Substitutions in an antibody against a Ruminococcus UPF0122 protein

The starting design is an antibody Fv that sits against a largely helical, acidic surface of the Ruminococcus UPF0122 protein SAMEA3545397_01534. All structures and binding outcomes here are predictions from modeled complexes, not measurements.

Target: MAKNLDFVILLDIYGNMLTDRQRDVMELYYWEDLSLGEIAESNNITRQAVRDSIKRGEMTLAEFEKKLGLAVKIVKCREYFNAISDCACNMKKSGADKTDEIISLAGMGKEIF

Starting design: VH: QVQLVESGGGLVKPGGSLRLSCAASGFTISSRRISWVRQAPGKGLEWVGRIIFLTSGATTDYAAPVKGRFTFSRDDSKNTLYLQMSSLKTEDTALYYCTTSERVLGHPRGIFAYWGQGTLVTVSS VL: DIQMTQSPSSLSASVGDRVTITCRASQSIDYFLNWYQQKPGKAPKFLIYAASSLGGGVPSRFRGSGSGTDFTLTISSLQPEDFATYYCQQDKRGRYTFGQGTKVEIK

Predicted complex (target, then binder):
């Protein structure tokens, strides 16, 4: 696999910061796993135009993540919500008291933002 | 919540045409990827095609057995996707489902989380 | 297209048994593998995405594993409601192909 899959999530978060052409090309490249040639053909543009759009799009996404760090924060926040959900499921199934753990996890989630 | 209702199935002769409908509620049809999946009687699931909505317009793809014979269209005012089937063959006989993905951050691909009840297409002389 | 081959085609098992179903892709699909359950007369039910992530409301007795070309669905203690047909499906590439299915029947 030659594609950097980190851009799959960055495109989800920051894709609205791209031009329409960059976003469309990047979605086909990273979300649909199309080749440069397949994208060029389907969009009636040159392979070089596709390559340039991907390169520019990647630079834009990387710069936004460098400055904002939203992808890292969102991933960590989802980890806390998943842990909270697991605690709640355990309480529901086993009757164990996990309320202190839920309170702690919620507190850690608040600290991210 | 998210619901999909298929309609338009029926009995048709080989070479005939039929238009299936996938009516959506609980979301705007153009906000999600939509696929059709079919299941021949007593057989497994077979992906038929999908539509994705880009800023430049919709892009479609179809499974090889149906490419060139099946096409998508939509009516945004009815929040409905159509599958136009032409040059139908007996091997197209199946229960046809429309299905859409769950929105999972970083996994925008073909997770078929929501399904309709299906509409039966029978191609027989 | 990426071909998905499931094994076995069918199996018989008793309530409480551990059941293992495998799925092989014709080329690497990384972790882009989903699992579905289907009961007769019903639409498929989504179980697992990204090889190992449980869908909402899916019992923890279901476990997915694998990456690349070889994947496994395991049911740790089979329940009466688990007798169904199971399908794997790849979403690595846009023609989202399914395995042929594995029918789990009561012994």
């Amino acid at each position: 696999m030659a594609k950097n899959l980190d851009f799959v999530i960055l495109l989800d978060i920051y894709g609205n910061m791209l031009t329409d052409r960059q976003r469309d090309v990047m979605e086909l490249y990273y979300w649909e796993d199309l080749s440069l040639g397949e994208i060029a053909e389907s969009n009636n543009i040159t392979r070089q135009a596709v390559r340039d759009s991907i390169k520019r799009g990647e630079m834009t996404l990387a710069e936004f993540e460098k400055k904002l760090g939203l992808a890292v924060k969102i991933v960590k926040c989802r980890e806390y919500f998943n842990a909270i959900s697991d605690c709640a499921c355990n309480m529901k199934k086993s009757g164990a008291d996990k309320t202190d753990e839920i309170i702690s996890l919620a507190g850690m989630g608040k600290e991210i933002f | 919540q998210v619901q999909l209702v298929e309609s338009g199935g029926g009995l048709v002769k080989p070479g005939g045409s039929l238009r299936l409908s996938c009516a959506a509620s609980g979301f705007t049809i153009s906000s999600r990827r939509i696929s059709w999946v079919r299941q021949a009687p007593g057989k497994g699931l077979e992906w038929v095609g999908r539509i994705i909505f880009l800023t430049s317009g919709a892009t479609t793809d179809y499974a090889a057995p149906v490419k060139g014979r099946f096409t998508f269209s939509r009516d945004d005012s009815k929040n409905t996707l159509y599958l136009q089937m032409s040059s139908l063959k007996t091997e197209d006989t199946a229960l046809y489902y429309c299905t859409t993905s769950e929105r999972v951050l970083g996994h925008p691909r073909g997770i078929f989380a929501y399904w309709g009840q299906g509409t039966l297409v029978t191609v027989s002389s | 297209d990426i071909q998905m081959t499931q094994s076995p085609s069918s199996l018989s098992a008793s309530v409480g048994d551990r059941v293992t179903i495998t799925c092989r892709a014709s080329q690497s699909i990384d972790y882009f593998l989903n699992w579905y359950q289907q009961k007769p007369g019903k639409a498929p039910k989504f179980l697992i995405y990204a090889a190992s992530s449980l869908g909402g409301g899916v019992p923890s007795r279901f476990r997915g594993s694998g990456s690349g070309t070889d994947f496994t669905l395991t049911i740790s203690s089979l329940q009466p409601e688990d007798f169904a047909t199971y399908y794997c499906q790849q979403d690595k590439r846009g023609r989202y192909t399914f395995g042929q299915g594995t029918k789990v029947e009561i012994k």

Numbering is sequential along each chain. Binder residues are marked heavy or light, and all others belong to the target. The heavy CDR-H2 loop lies along target Asp20, Asp24 and Leu28, while CDR-H3 reaches Ile9, Asp12, Tyr30, Trp31 and Ile74. Heavy Arg33 and Arg50 form salt bridges with target Glu32, and the light CDR-L3 loop meets target Glu32, Asp33 and Glu38. This design is the initial running best.

1. Q: Heavy Thr55 touches target Asp20 and hydrogen-bonds to Asp24, heavy Leu105 rests on target Ile9, Asp12 and Ile74, and heavy Gly57 and His107 make no lasting contact. Would heavy T55L, G57I, L105F and H107Y tighten or loosen the grip on the target?

A: Tighten it, by prediction, and all four are carried forward. Heavy Phe105 additionally reaches target Ile13 and Arg78, while heavy Leu55 trades a side-chain hydrogen bond for packing against target Arg23. Heavy Ile57 and Tyr107 only graze the surface. Broader nonpolar contact probably helps, though no single substitution can be credited.

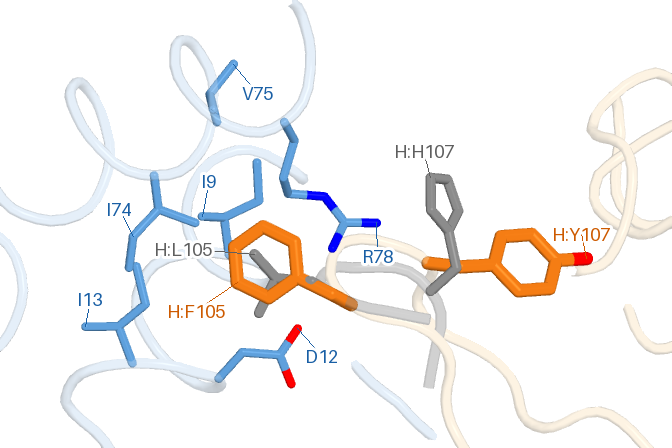
Heavy L105F and H107Y, with old side chains gray, new ones orange, and target residues including Ile9, Ile13 and Ile74 blue. Throughout, dashed lines are the polar contacts of just the one model drawn; some don't hold up in repeat predictions, and the text doesn't count them.

2. Q: Light Tyr31 just brushes target Leu5. Would light Y31E disrupt binding?

A: No, predicted binding looks undisturbed, and the running best stays. The glutamate finds no steady partner, suggesting that the tyrosine's faint contact contributes little.

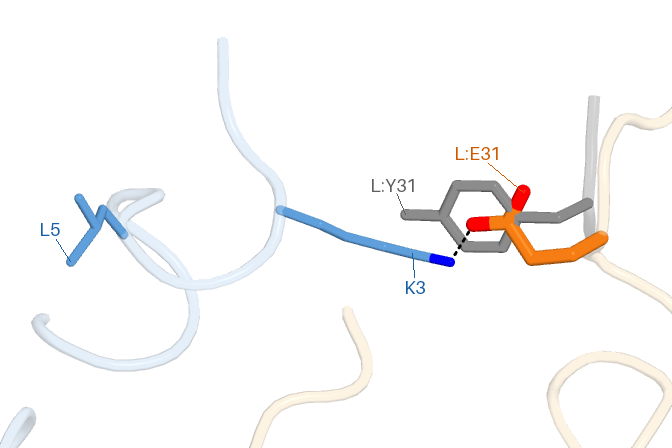
Light Y31E with target Lys3 and Leu5.

3. Q: Heavy Tyr107 grazes target Val8. Does heavy Y107Q reduce binding?

A: No, computed binding holds, though the substitution is not kept. Glutamine grazes the same valine, so an aromatic ring seems unnecessary here.

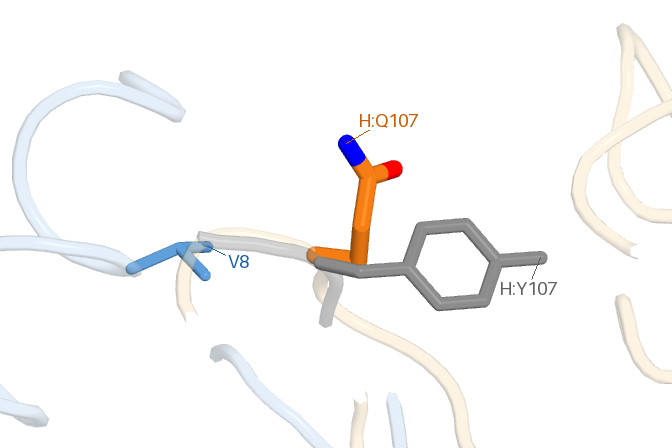
Heavy Y107Q with target Val8.

4. Q: Heavy Arg33 pairs with target Glu32, heavy Leu55 contacts target Asp20, Arg23 and Asp24, heavy Phe105 covers the patch around target Ile9, and the heavy Gly106 backbone hydrogen-bonds to target Asp12. Is binding diminished in the heavy R33N, L55A, F105E, G106V mutant?

A: Yes, greatly diminished in the prediction, and the mutant is dropped. It cannot be placed reliably on the target. Losing a salt bridge, putting charge against isoleucines and crowding a glycine position are all plausible causes.

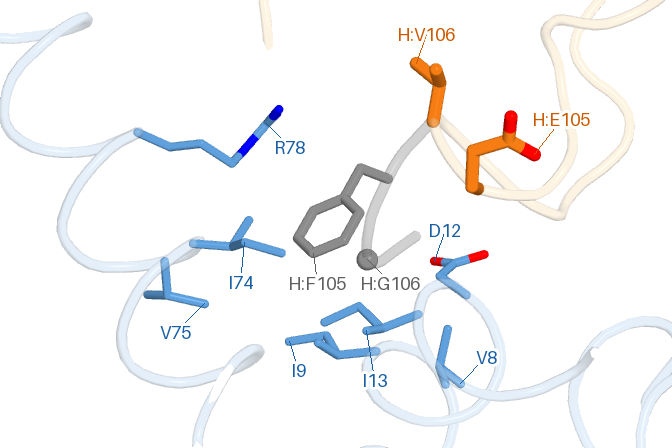
Heavy F105E and G106V, laid onto the earlier design's pose, with target residues including Ile9, Asp12 and Ile74.

5. Q: Heavy Ser56 hydrogen-bonds to target Asp24. Heavy Arg109 bonds to the backbone of target Tyr30 and Trp31, leans on Trp31 and pairs with Asp33. Does the heavy S56G, R109S mutant bind less or more avidly than the running best?

A: Far less avidly, as modeled, so neither substitution is kept. No trustworthy binding arrangement emerges. Both substitutions remove side chains that engage target carboxylates, which may explain the loss.

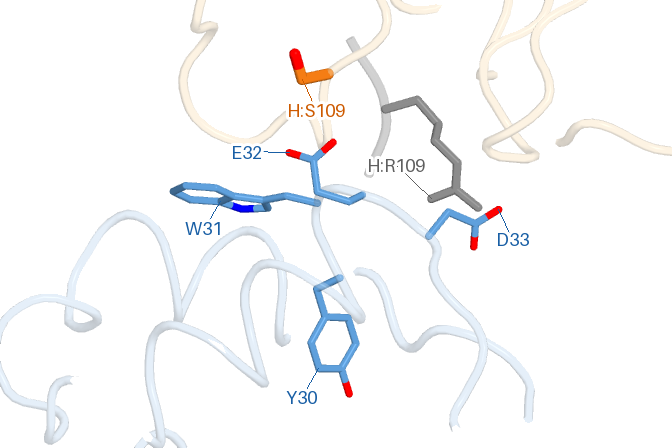
Heavy R109S with target Tyr30, Trp31, Glu32 and Asp33.

6. Q: Heavy Phe105 lies against target Ile9, Asp12, Ile13, Ile74 and Arg78, while light Tyr96 skims target Glu32. Is binding lower or higher after heavy F105H and light Y96E?

A: Much lower, by prediction, and the mutant is discarded. Its placement is uncertain. Polar histidine may suit the isoleucines poorly, and the new glutamate may repel target Glu32, but the effects cannot be separated.

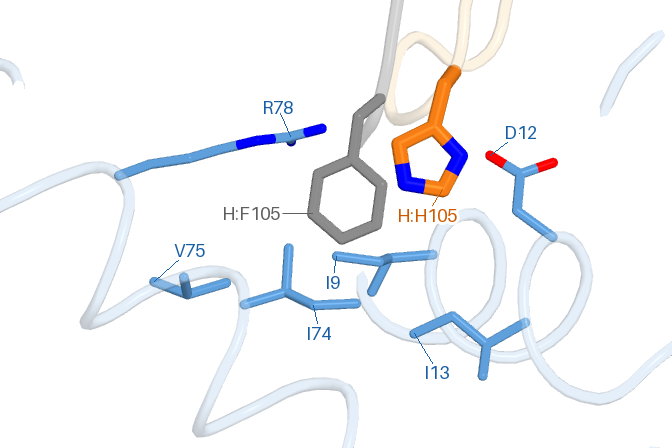
Heavy F105H with target residues including Ile9, Ile13, Ile74 and Arg78.

7. Q: Heavy Leu54 nestles against target Asp24, Glu27 and Leu28, and the heavy Gly106 backbone bonds to target Asp12. Would heavy L54W and G106K tighten or loosen the grip?

A: Loosen it sharply, in the model, and the running best stands. The mutant has no dependable pose. Both substitutions add bulk close to target helices, so crowding is a reasonable guess.

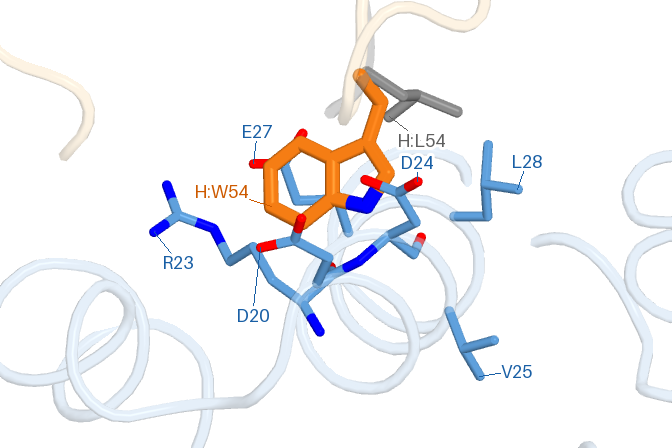
Heavy L54W, laid onto the earlier design's pose, with target residues including Asp24, Glu27 and Leu28.

8. Q: Light Asp91, in CDR-L3, has no steady contact with the target. Would light D91F disrupt binding?

A: No, it enhances predicted binding, and this mutant becomes the running best. The phenylalanine makes no steady contact either, but backbone hydrogen bonds appear from light Arg93 to target Asp33 and from light Gly94 to target Glu32. The ring may settle the loop, and removing a negative charge near these acids may also help.

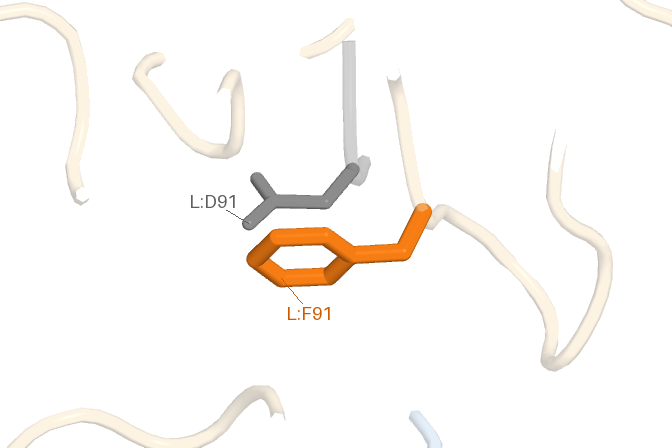
Light D91F, with no target residue near enough to draw.

9. Q: Heavy Ala58, in CDR-H2, makes no lasting contact, and light Lys92 now only brushes target Asp33. Do heavy A58V and light K92S reduce binding?

A: No, they are predicted to increase it, and both join the running best. Contacts at these two positions are unchanged and do not explain the gain. Elsewhere, heavy Arg50 regains its salt bridge to target Glu32 and light Phe91 settles against that glutamate, suggesting an indirect effect.

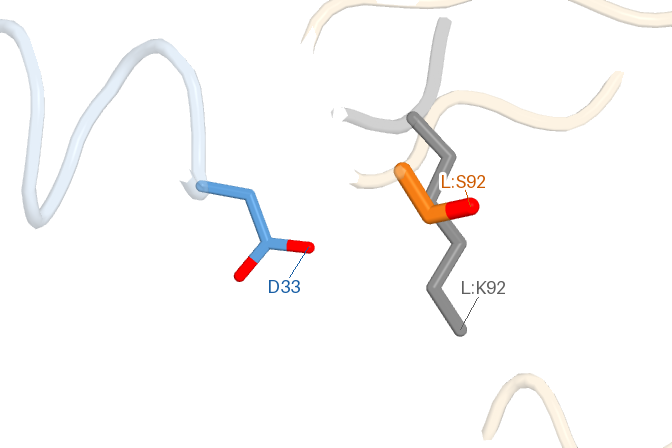
Light K92S with target Asp33.

10. Q: Heavy Ala113, in CDR-H3, has no regular partner on the target, while light Phe91 rests on target Glu32. Is binding diminished in the heavy A113V, light F91N mutant?

A: Yes, computed binding is diminished, and the mutant is set aside. Neither new residue engages the target. Light Arg93 and Gly94 lose their backbone bonds, and light Phe32 loses its packing against target Leu5. This fits a loop-supporting role for light Phe91, although the heavy substitution may contribute.

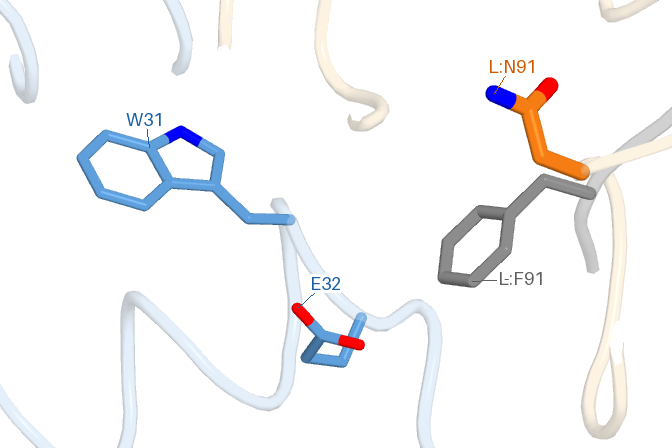
Light F91N with target Trp31 and Glu32.

11. Q: Heavy Ile57 touches target Asn43, heavy Arg103 engages target Asp12 and Trp31, heavy Pro108 sits on target Leu5 and Val8, and light Phe91 meets target Glu32. With heavy I57L, R103F and P108V plus light F91R, does the mutant bind less or more avidly?

A: Far less avidly, by prediction, and it is not kept. Heavy Leu57 preserves its contact, heavy Phe103 disengages and heavy Val108 shifts to target Trp31. Light Arg91 bonds to target Trp31 and Glu32, but heavy Arg50 and Arg109 lose salt bridges, and light Arg61 nears the like-charged target Lys93. The lost charge pairs probably outweigh the new one.

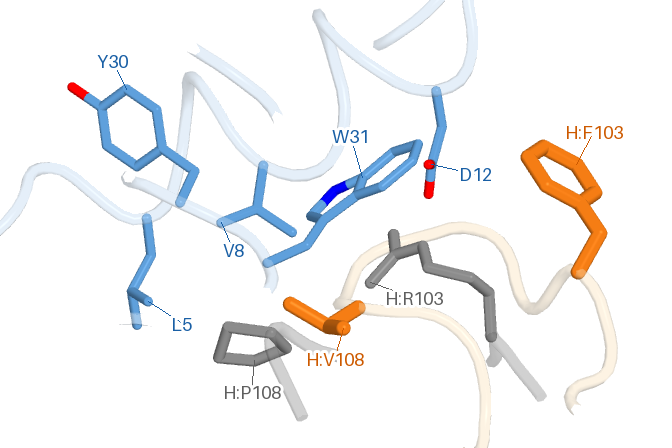
Heavy P108V and R103F with target Leu5, Val8, Asp12, Tyr30 and Trp31.

12. Q: Heavy Arg103, in CDR-H3, forms a salt bridge with target Asp12 and lies against Trp31. Is binding lower or higher after heavy R103T?

A: Lower, as modeled, so arginine stays. Threonine holds neither partner, and heavy Arg33 and Arg50 lose bridges to target Glu27 and Glu32, respectively. The site seems to need both reach and positive charge.

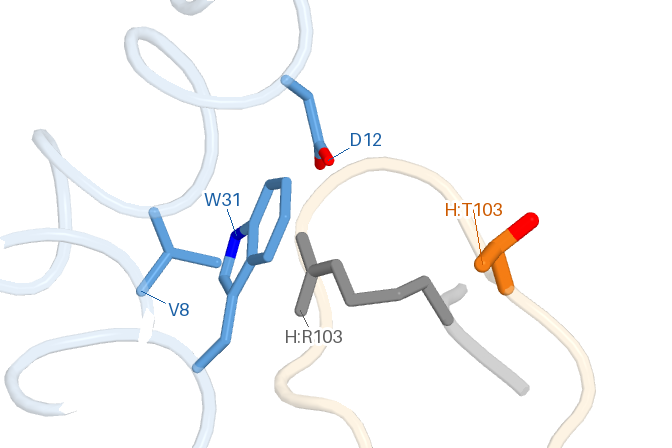
Heavy R103T with target Val8, Asp12 and Trp31.

13. Q: Heavy Leu55 covers target Asp20 and Arg23 and, like heavy Ser56, hydrogen-bonds to target Asp24. Light Phe91 rests on target Glu32, and light Ser92 skims target Asp33. Would heavy L55T and S56T with light F91N and S92N tighten or loosen the grip?

A: Loosen it, by prediction, leaving the running best unchanged. Both threonines hydrogen-bond to the target, and light Asn92 still skims it. However, light Asn91 makes no steady contact, and light Arg93 loses its bond to target Asp33. As in mutant 10, the missing ring is a likely but unisolated cause.

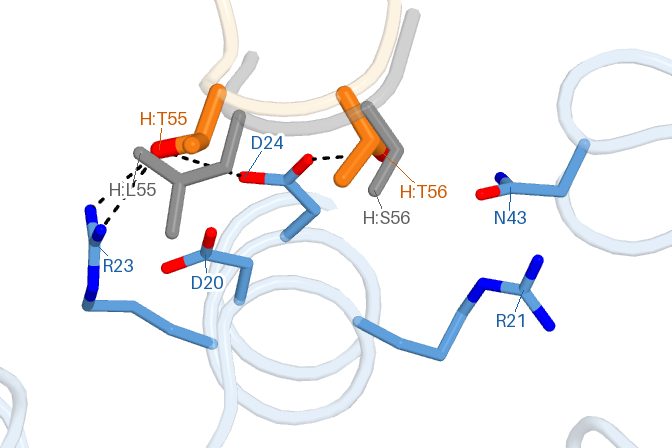
Heavy L55T and S56T with target residues including Asp20, Arg23 and Asp24.

14. Q: Heavy Thr59, in CDR-H2, grazes target Leu28 and Ser42. Would heavy T59M disrupt binding?

A: No, modeled binding looks undisturbed, and threonine is retained. The longer methionine fits more closely against both residues, but extra contact here apparently adds little.

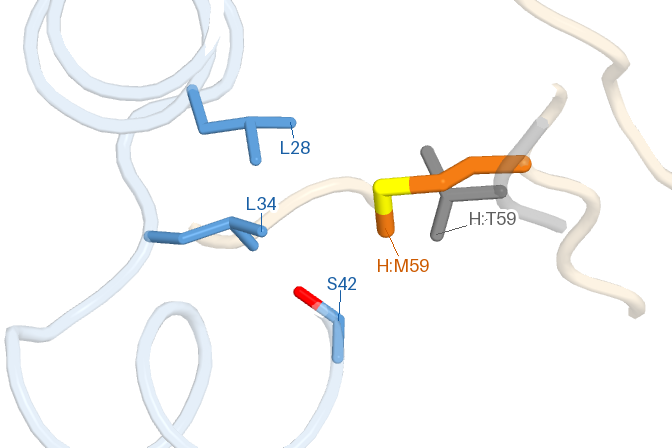
Heavy T59M with target Leu28, Leu34 and Ser42.

15. Q: Heavy Arg103 spans target Asp12 and Trp31. Does heavy R103Y reduce binding?

A: Yes, it reduces predicted binding and is not adopted. Tyrosine touches target Asp12 but cannot pair with its charge. Heavy Arg109 picks up that salt bridge, while heavy Arg50 loses its own to target Glu32. Size alone seems unable to replace arginine.

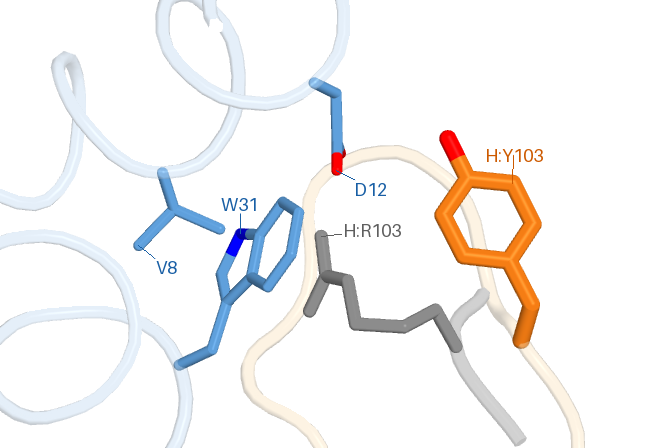
Heavy R103Y with target Val8, Asp12 and Trp31.

16. Q: Heavy Leu55 contacts target Asp20, Arg23 and Asp24, and heavy Arg103 holds target Asp12 and Trp31. Light Phe32 rests on target Leu5, and the light Arg93 backbone bonds to target Asp33. Is binding diminished by heavy L55A and R103K with light F32G and R93V?

A: Yes, severely in the prediction, and the mutant is dropped. Heavy Lys103 keeps the arginine's contacts, but heavy Ala55 disengages, light Gly32 and Val93 scarcely reach the target, and heavy Arg33 and Arg50 each lose a salt bridge. The smaller side chains at the other positions look likelier causes than the lysine.

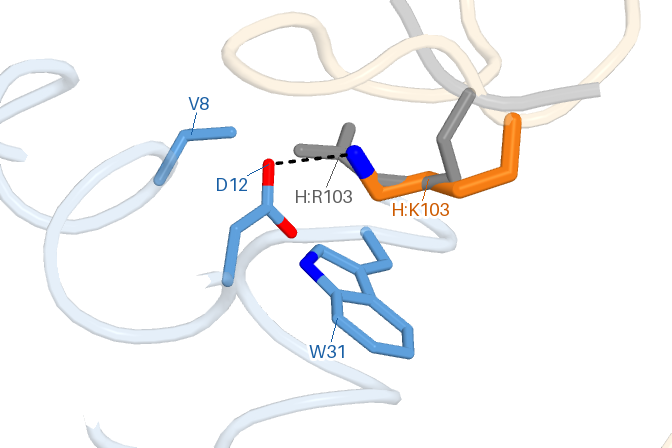
Heavy R103K with target Val8, Asp12 and Trp31.

The overall best is mutant 9, carrying heavy T55L, G57I, A58V, L105F and H107Y with light D91F and K92S. It is predicted to bind far better than the starting design, with moderate confidence in the modeled interface.

Final design: VH: QVQLVESGGGLVKPGGSLRLSCAASGFTISSRRISWVRQAPGKGLEWVGRIIFLLSIVTTDYAAPVKGRFTFSRDDSKNTLYLQMSSLKTEDTALYYCTTSERVFGYPRGIFAYWGQGTLVTVSS VL: DIQMTQSPSSLSASVGDRVTITCRASQSIDYFLNWYQQKPGKAPKFLIYAASSLGGGVPSRFRGSGSGTDFTLTISSLQPEDFATYYCQQFSRGRYTFGQGTKVEIK

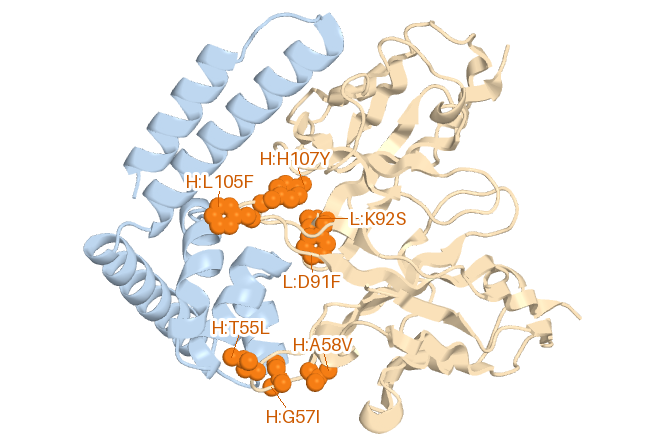
The whole final complex, with the target pale blue, the binder pale orange and side chains that differ from the start as orange spheres.

The predictions favor positive side chains facing the target's acids: heavy Arg33 at target Glu27 and Glu32, heavy Arg50 at target Glu32, heavy Arg103 at target Asp12 and heavy Arg109 at target Asp33. The evidence is clearest for heavy Arg103, the only one of these substituted alone.

They also favor nonpolar side chains around those charge pairs: heavy Phe105 on the target's isoleucine patch, heavy Leu54 and Leu55 along the helix bearing target Asp24, and light Phe91 beside target Glu32. The small heavy Ser56 and Gly106 supply close hydrogen bonds. Most of these preferences rest on combined substitutions. Light position 31 and heavy positions 59 and 107 tolerate the replacements tried.

The predictions argue against uncharged residues at heavy 103 and against aspartate or asparagine at light 91. Less certainly, they favor avoiding polar residues at heavy 105, added bulk at heavy 54 and 106, and new acids facing this already acidic surface.